# Side-chain swaps in a minibinder against CheW

The target was the chemotaxis protein CheW from Paracoccaceae.

Target sequence: MTDAAPEEVKLLTFCVGAESFCLDIMAVRELRTWSPPTPLPHAPSYLSGVINLRGTILPVLDLAARLGLPSVEATERHVIIVVETASQSAGLVVEAVHAIRPVARDLFEPMPPAARNGSEDCLASLALVGGQMVRVIDVSAILTDRRAFSA

Starting binder sequence: MKKEAELKSVEKDGIERLVIAIKKDGKTIEHDIANLPGGIGIIKDDDKKLKFILYDEDDKEYTVKVSDDLKKLKSKEFKNYILN

Folding the sequences together gives this model.
């Protein structure tokens, strides 16, 4: 029975401004209260700086800015979602974390092609969560940005 | 006295939020993730099941019980010492 069960993805839901988003919990290493990052000179505007997480230097991204959305100055009411891929880790600043929800794969829909513009290329799909269509973050795309490379 | 902590989802003002519910001396206090001095670590075991660790401000680790409404997340070893 276990081999034939419908696959579910556990989604961490959160908000940036008035917009709801989610991402796969399997990419999440940690959730913690925002603390001010140390700024880096000449960094892209969406890179707020770095923090020291138990001896590891972790880049911190303003997720609103990374997605091309209006951003606000972060406060202690914000949350950092620490995400990890095979090769990279980073903290994503969000306004609030809501829930962890299992969502069946047949409730995921591809992003419409017309919705693609630079910043929204960081979205993997849409998912129907609690009766609402929620944008699913592509964690690898969020962490990979060669456009900001300059020597 | 014994402290117990549980990660759960609650609704406030129409918005679902993750909280850590801490029971101490018979009283339960819910803490938003943003109000913790440390953080909540998420660990994936060999079966891709989730375990949660509370870190205090000194990065000491405490096991967190996961509420039934977070479904399919098994609580393995409840430890009730989280914040002091």
């Amino acid at each position: 029975m276990t081999d034939a069960a419908p696959e579910e993805v556990k989604l961490l839901t959160f908000c940036v401004g008035a917009e709801s988003f989610c991402l796969d919990i399997m990419a999440v290493r940690e959730l913690r209260t925002w603390s001010p990052p140390t700024p880096l000179p000449h960094a892209p505007s969406y890179l707020s700086g770095v923090i020291n997480l138990r001896g590891t230097i972790l880049p911190v991204l303003d997720l609103a800015a990374r997605l091309g959305l209006p951003s606000v100055e972060a406060t202690e009411r914000h949350v950092i979602i620490v995400v990890e891929t095979a090769s990279q880790s980073a903290g994503l600043v969000v306004e609030a974390v809501h829930a962890i929800r299992p969502v069946a794969r047949d409730l995921f829909e591809p992003m419409p092609p017309a919705a693609r513009n630079g910043s929204e290329d960081c979205l993997a799909s849409l998912a129907l969560v609690g009766g609402q269509m929620v944008r699913v973050i592509d964690v690898s795309a969020i962490l990979t940005d060669r456009r900001a490379f300059s020597a | 006295m014994k402290k117990e902590a549980e990660l759960k989802s609650v609704e406030k003002d129409g918005i679902e939020r993750l909280v850590i519910a801490i029971k101490k001396d018979g009283k339960t206090i819910e803490h938003d993730i943003a109000n913790l001095p440390g953080g909540i670590g998420i660990i994936k075991d060999d079966d891709k099941k989730l375990k949660f660790i509370l870190y205090d401000e000194d990065d000491k680790e405490y096991t967190v019980k996961v509420s039934d409404d977070l479904k399919k997340l098994k609580s393995k070893e409840f430890k009730n010492y989280i914040l002091n």

All structures and changes in binding described here were predicted by a computational model, not measured.

## Helix 1, strand 6 and the loop facing target T33

The first candidate combined K to L at position 3, T to S at 63 and K to L at 74, and was predicted to improve binding. Only L74, in the binder's first helix, reached the target, resting against K10, where the former lysine might have been repelled. Binder E16 also gained contact with target A99. No single swap could be credited, and all three entered the template, the best design so far.

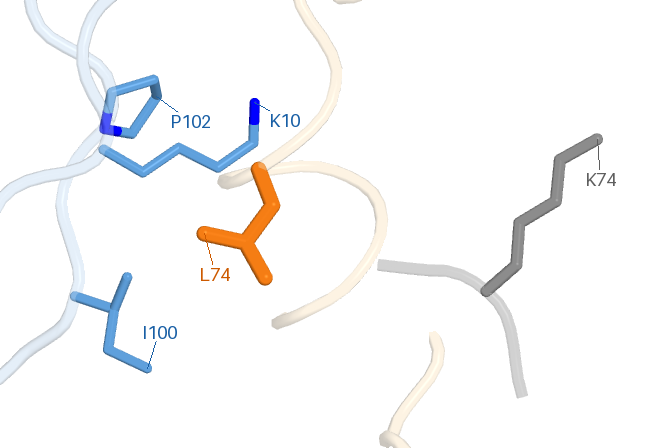
K to L at position 74 near target K10, I100 and P102, with the old binder laid onto the new pose (old side chain gray, new orange, target residues blue). In every panel, a dashed line is a polar contact in that particular model; only those that persist from model to model count as bonds in the text.

With D to W at position 59, predicted affinity was lower. The aspartate, on strand 6, had formed a salt bridge with target R54. Tryptophan still lay against that arginine but could not pair with its charge, the likely cause of the loss. D59 was retained.

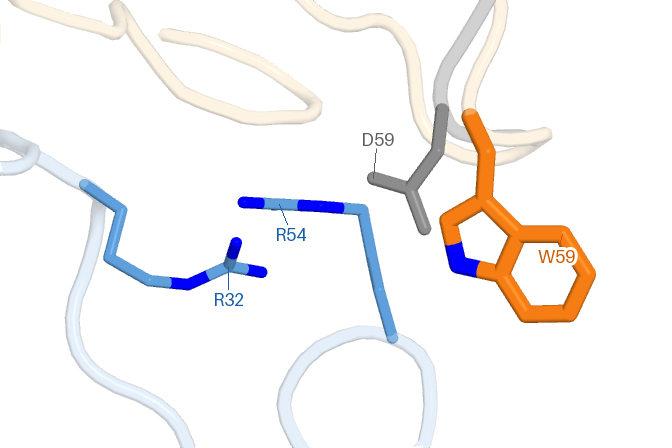
D to W at position 59, with target R32 and R54.

A candidate carrying I to Y at position 33, L to F at 36 and L to Y at 74 was expected to be a much weaker binder and was dropped. Residue 33 kept target V79 but lost L31, and both loop positions lost backbone hydrogen bonds to target T33. Residue 74 left target K10 and only grazed I100. Aromatic rings may have been too bulky at one or more of these sites.

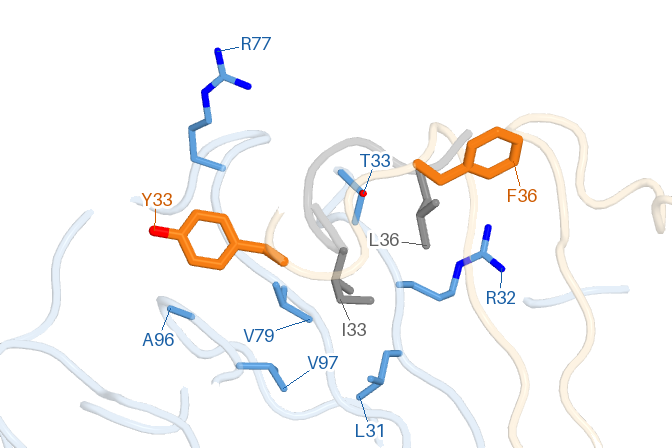
I to Y at position 33 and L to F at 36, with target L31, T33 and V79.

The swap A to R at position 34 was predicted to be neutral and was not kept. This loop residue held its backbone hydrogen bond to target T33 and added contacts with R77, V79 and A96. Repulsion from the positive R77 may have cancelled the benefit of that packing.

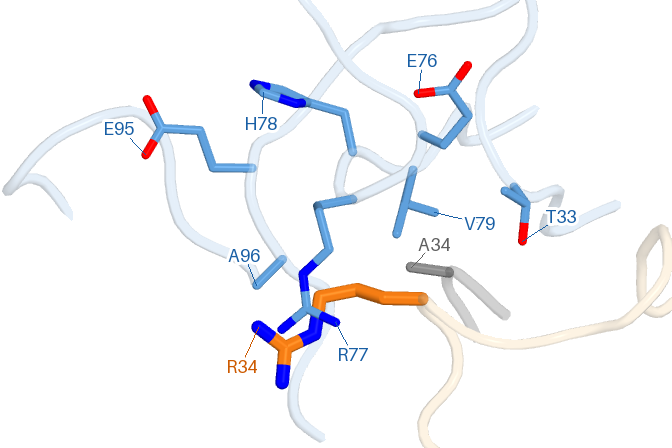
A to R at position 34, with target T33, R77, V79 and A96.

## The binder's strands and the loop facing the target's N-terminus

F to I at position 52, on strand 5, was predicted to impair binding, so phenylalanine stayed. Although F52 had touched target I100 in the starting design, it had no persistent partner in the template, and isoleucine found none either. The contacts did not explain the result.

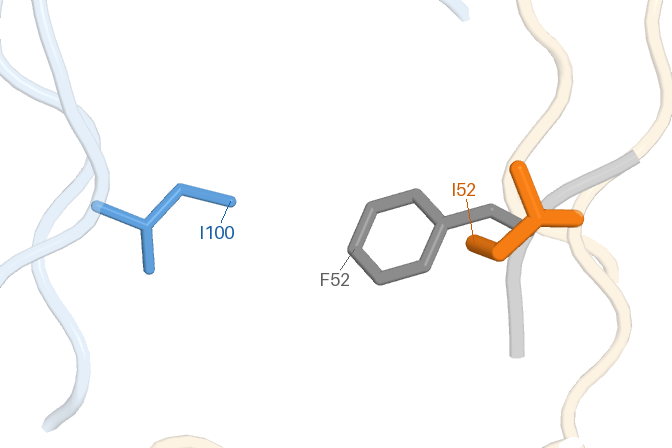
F to I at position 52, with target I100.

On the same strand, L to F at position 50 left predicted affinity essentially unchanged. Leucine had only brushed target M26, whereas phenylalanine sat against it. The fuller hydrophobic contact brought no evident gain, and the template kept L50.

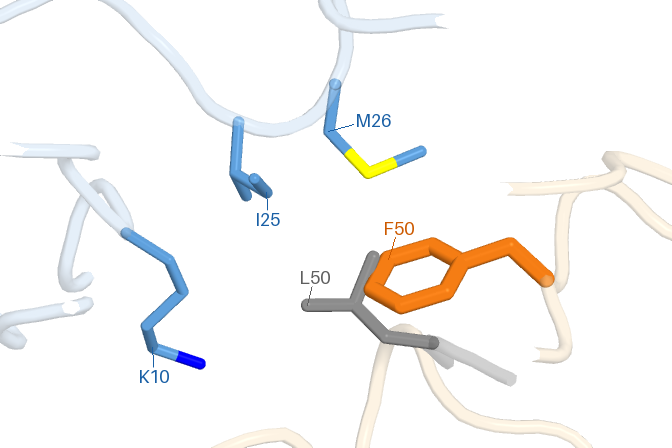
L to F at position 50, with target K10, I25 and M26.

Combining L to T at position 18, I to R at 42 and D to Y at 59 made a candidate far less likely to bind, by the model. It could not be placed reliably on the target and was discarded. In the template, L18 had contacted target I100, I42 had lain against target I25 and V28, and D59 had paired with target R54. Any of the swaps could have contributed, since two put polar groups on hydrophobic surfaces and the third removed a complementary charge.

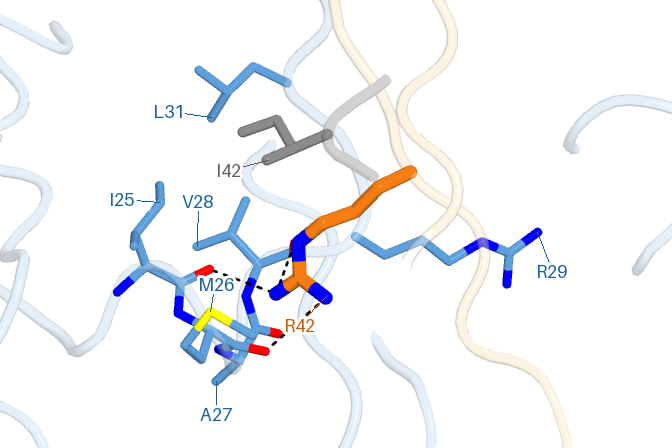
I to R at position 42, with target I25, V28 and R29.

Predicted affinity was higher after S to T at position 9, on strand 1, and this candidate became the template. Neither residue engaged the target consistently, and binder E16 lost its contact with target A99, so the interface offered no explanation. Threonine's preference for β-strands may have helped the binder's own fold.

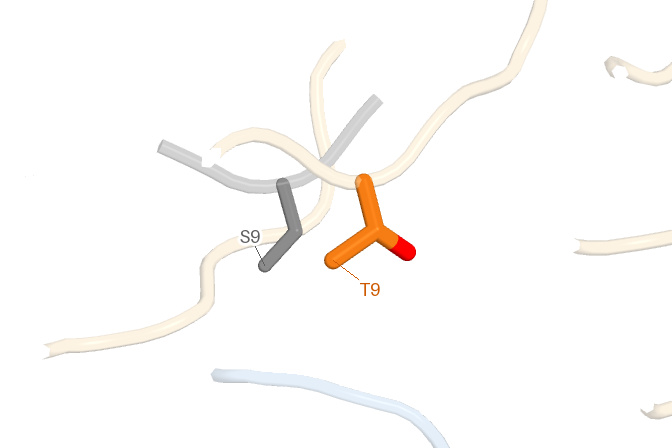
S to T at position 9, with no target residue near enough to draw.

Together, I to V at position 20, E to D at 77 and F to Y at 78 were predicted to be beneficial, and all were carried forward. Residue 20 stayed out of contact. Loop residue 77 gave up target M26 and a salt bridge with K10, while its neighbour Y78 newly met target P6. Binder L18 gained target A99, binder I33 gained V97, and backbone hydrogen bonding to target T33 passed from binder A34 and L36 to G38. The benefit may have come from this broader adjustment.

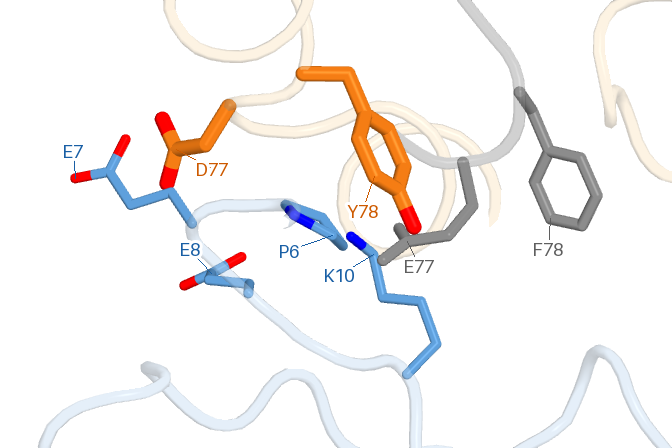
E to D at position 77 and F to Y at 78 near target P6, E8 and K10, with the old binder laid onto the new pose.

## The target strands around L31 and I100

The next candidate had E to W at position 16, L to V at 73 and L to E at 74, and its predicted affinity was much lower. The salt bridge from binder E16 to target R101 disappeared, as did the helix contacts of L73 with target P102 and L74 with target I100. None of the replacements found a lasting partner, and the binder shifted. Glutamate probably suited the nonpolar I100 poorly, though its effect was not isolated. The template was unchanged.

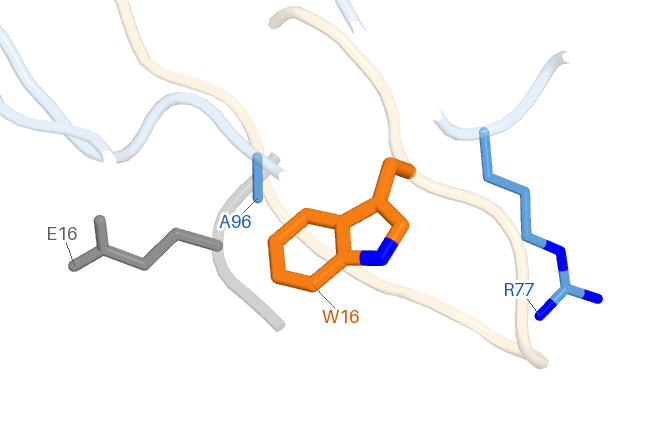
E to W at position 16 near target R77 and A96, with the old binder laid onto the new pose.

I to V at position 33, G to D at 39 and I to V at 40 were jointly predicted to be strongly deleterious and were set aside. With shorter side chains, residue 33 lost target V97 and residue 40 lost its packing against target L31. Binder D39 gained a salt bridge with target R32 but sat near the negative E30, and binder G38 lost its hydrogen bonds to target T33. The new ion pair apparently could not offset these costs.

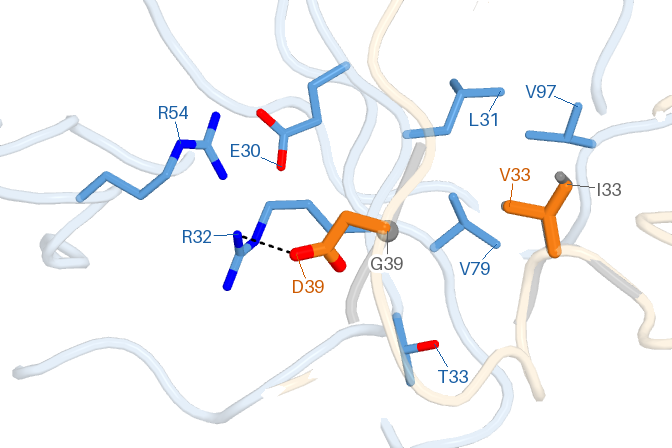
I to V at position 33 and G to D at 39, with target E30, L31, R32 and V97.

By the model, L to R at position 18 alone made the design far less likely to bind, and leucine was kept. From strand 2, L18 had shared a backbone hydrogen bond with target H98 and covered A99 and I100. With arginine, no dependable binding arrangement emerged, suggesting that this hydrophobic site could not accommodate a long, charged side chain.

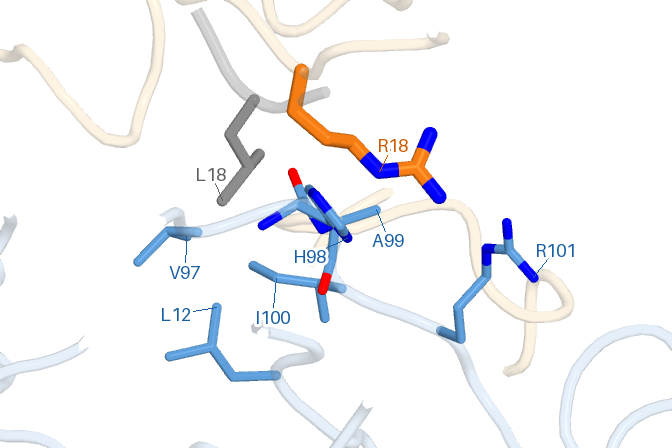
L to R at position 18, laid onto the earlier pose, with target H98, A99 and I100.

Nearby, E to Q at position 16 was predicted to have little effect on binding and was not adopted. Glutamine lost the salt bridge to target R101 and only skimmed H98, A99 and R101. That ion pair therefore seemed dispensable, hinting that its loss alone did not explain the result for the W16 candidate.

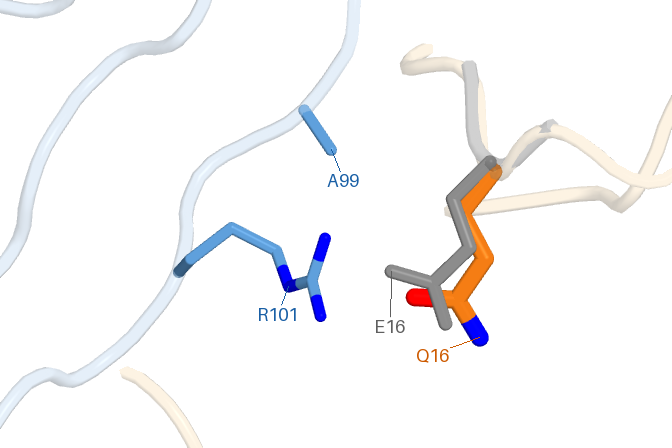
E to Q at position 16, with target A99 and R101.

A candidate with L to F at position 18, I to K at 40 and L to Y at 73 was expected to be a far weaker binder. Its placement was uncertain, and it went no further. The original residues had contacted target A99 and I100, L31, and P102, respectively. Crowding by the rings and a charge beside target L31 were both plausible causes.

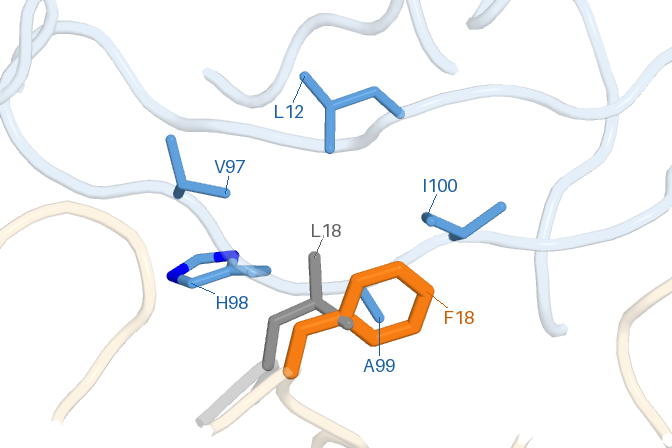
L to F at position 18, laid onto the earlier pose, with target L12, A99 and I100.

When L to R at position 18 was joined by K to V at 44 and L to I at 73, the set was predicted to impair binding severely and was rejected. No reliable complex was obtained. Binder K44 had touched target M26 and hydrogen-bonded to the backbone of V28, a bond valine's side chain cannot make. Because R18 alone had been so disruptive, little could be learned about the other swaps.

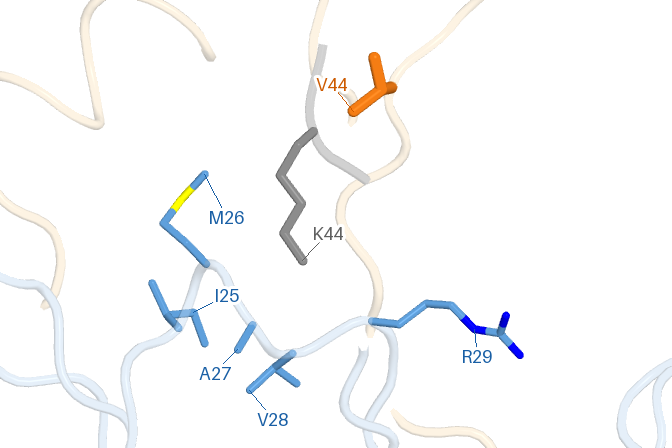
K to V at position 44, laid onto the earlier pose, with target M26 and V28.

## The binder's loops, helix 1 and strand 5

Predicted affinity was lower with I to L at position 33, L to Y at 36 and L to I at 74, so the template stood. Residue 33 kept target L31 and V97 but lost V79, and residue 74 no longer reached target I100. Hydrogen bonding to target T33 moved from binder G38 to residues 33 and 36. Since leucine and isoleucine differ only in branching, shape may have mattered as well as hydrophobicity.

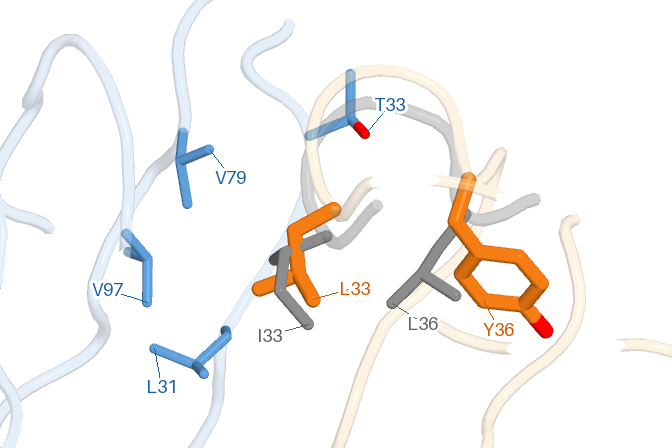
I to L at position 33 and L to Y at 36, with target L31, T33, V79 and V97.

The swaps L to K at position 3, S to T at 63 and L to K at 74 restored the starting residues and were predicted to be deleterious. Residue 74 lost target I100, while 3 and 63 remained away from the interface. The binder shifted, gaining hydrogen bonds to the backbone of target H98 and R77, but E16 parted from target R101 and I33 from target V79. This fitted a role for L74 without isolating it, and the reversal was not kept.

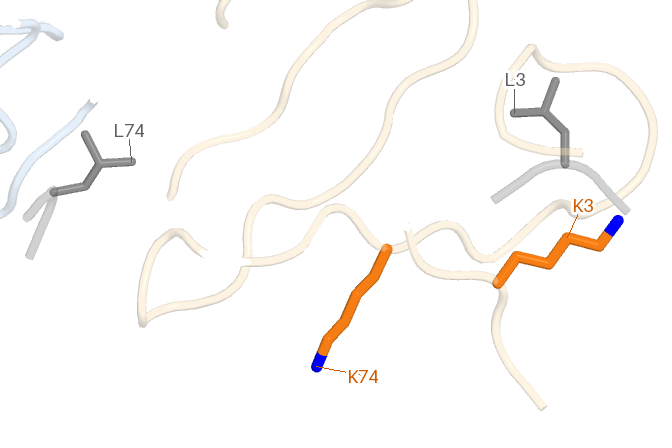
L to K at positions 74 and 3, with the old binder laid onto the new pose and no target residue near enough to draw.

With Y to R at position 55, Y to F at 78 and N to S at 84, the candidate was expected to be a weaker binder than the template. Binder Y55 had rested against target E30 and R54; arginine paired with E30 but brought its positive charge close to R54. Residue 78 moved from target P6 to K10, and residue 84 stayed out of contact. Binder I33 also lost target V97, and binder G38 lost T33. Repulsion or these rearrangements may have outweighed the new salt bridge.

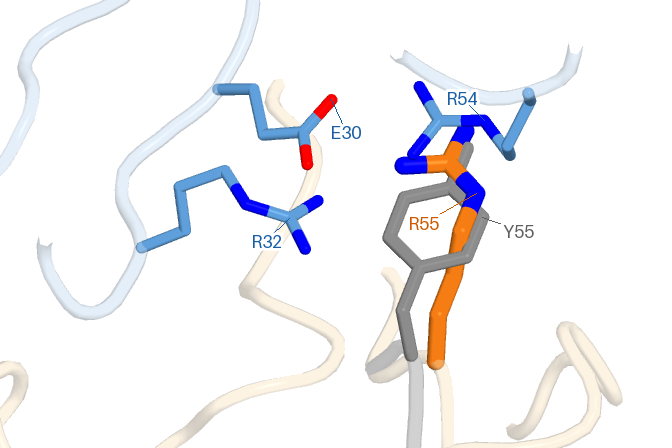
Y to R at position 55, with target E30, R32 and R54.

## The whole interface

The best design overall was the template carrying L3, T9, V20, S63, L74, D77 and Y78. Its predicted affinity was much higher than that of the starting binder, and its interface was modelled with confidence.

Final binder sequence: MKLEAELKTVEKDGIERLVVAIKKDGKTIEHDIANLPGGIGIIKDDDKKLKFILYDEDDKEYSVKVSDDLKKLLSKDYKNYILN

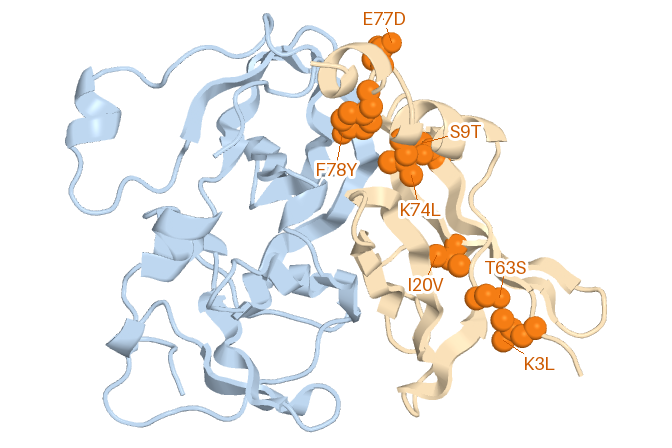
The final complex, with the target pale blue, the binder pale orange and side chains that differ from the start as orange spheres.

The predictions favored a binder that paired its backbone with target R29, L31, T33 and H98 and covered the adjoining hydrophobic surface with aliphatic side chains. Binder L18, against target A99 and I100, had the most direct support. Evidence for I33 against target L31, V79 and V97, I40 against L31, I42 against I25 and V28, and L73 and L74 against P102 and I100 came from combined swaps.

At the margins, the predictions favored an acidic residue at binder position 59, facing target R54 and R32, and were consistent with tyrosines at 55 and 78. Binder T9 and F52 were preferred despite lacking lasting target contacts, whereas R34, F50 and Q16 were merely tolerated. The model argued most clearly against arginine at position 18 and, with less certainty about each site, against charges at 40, 42 or 74 and changes in size or branching at 33.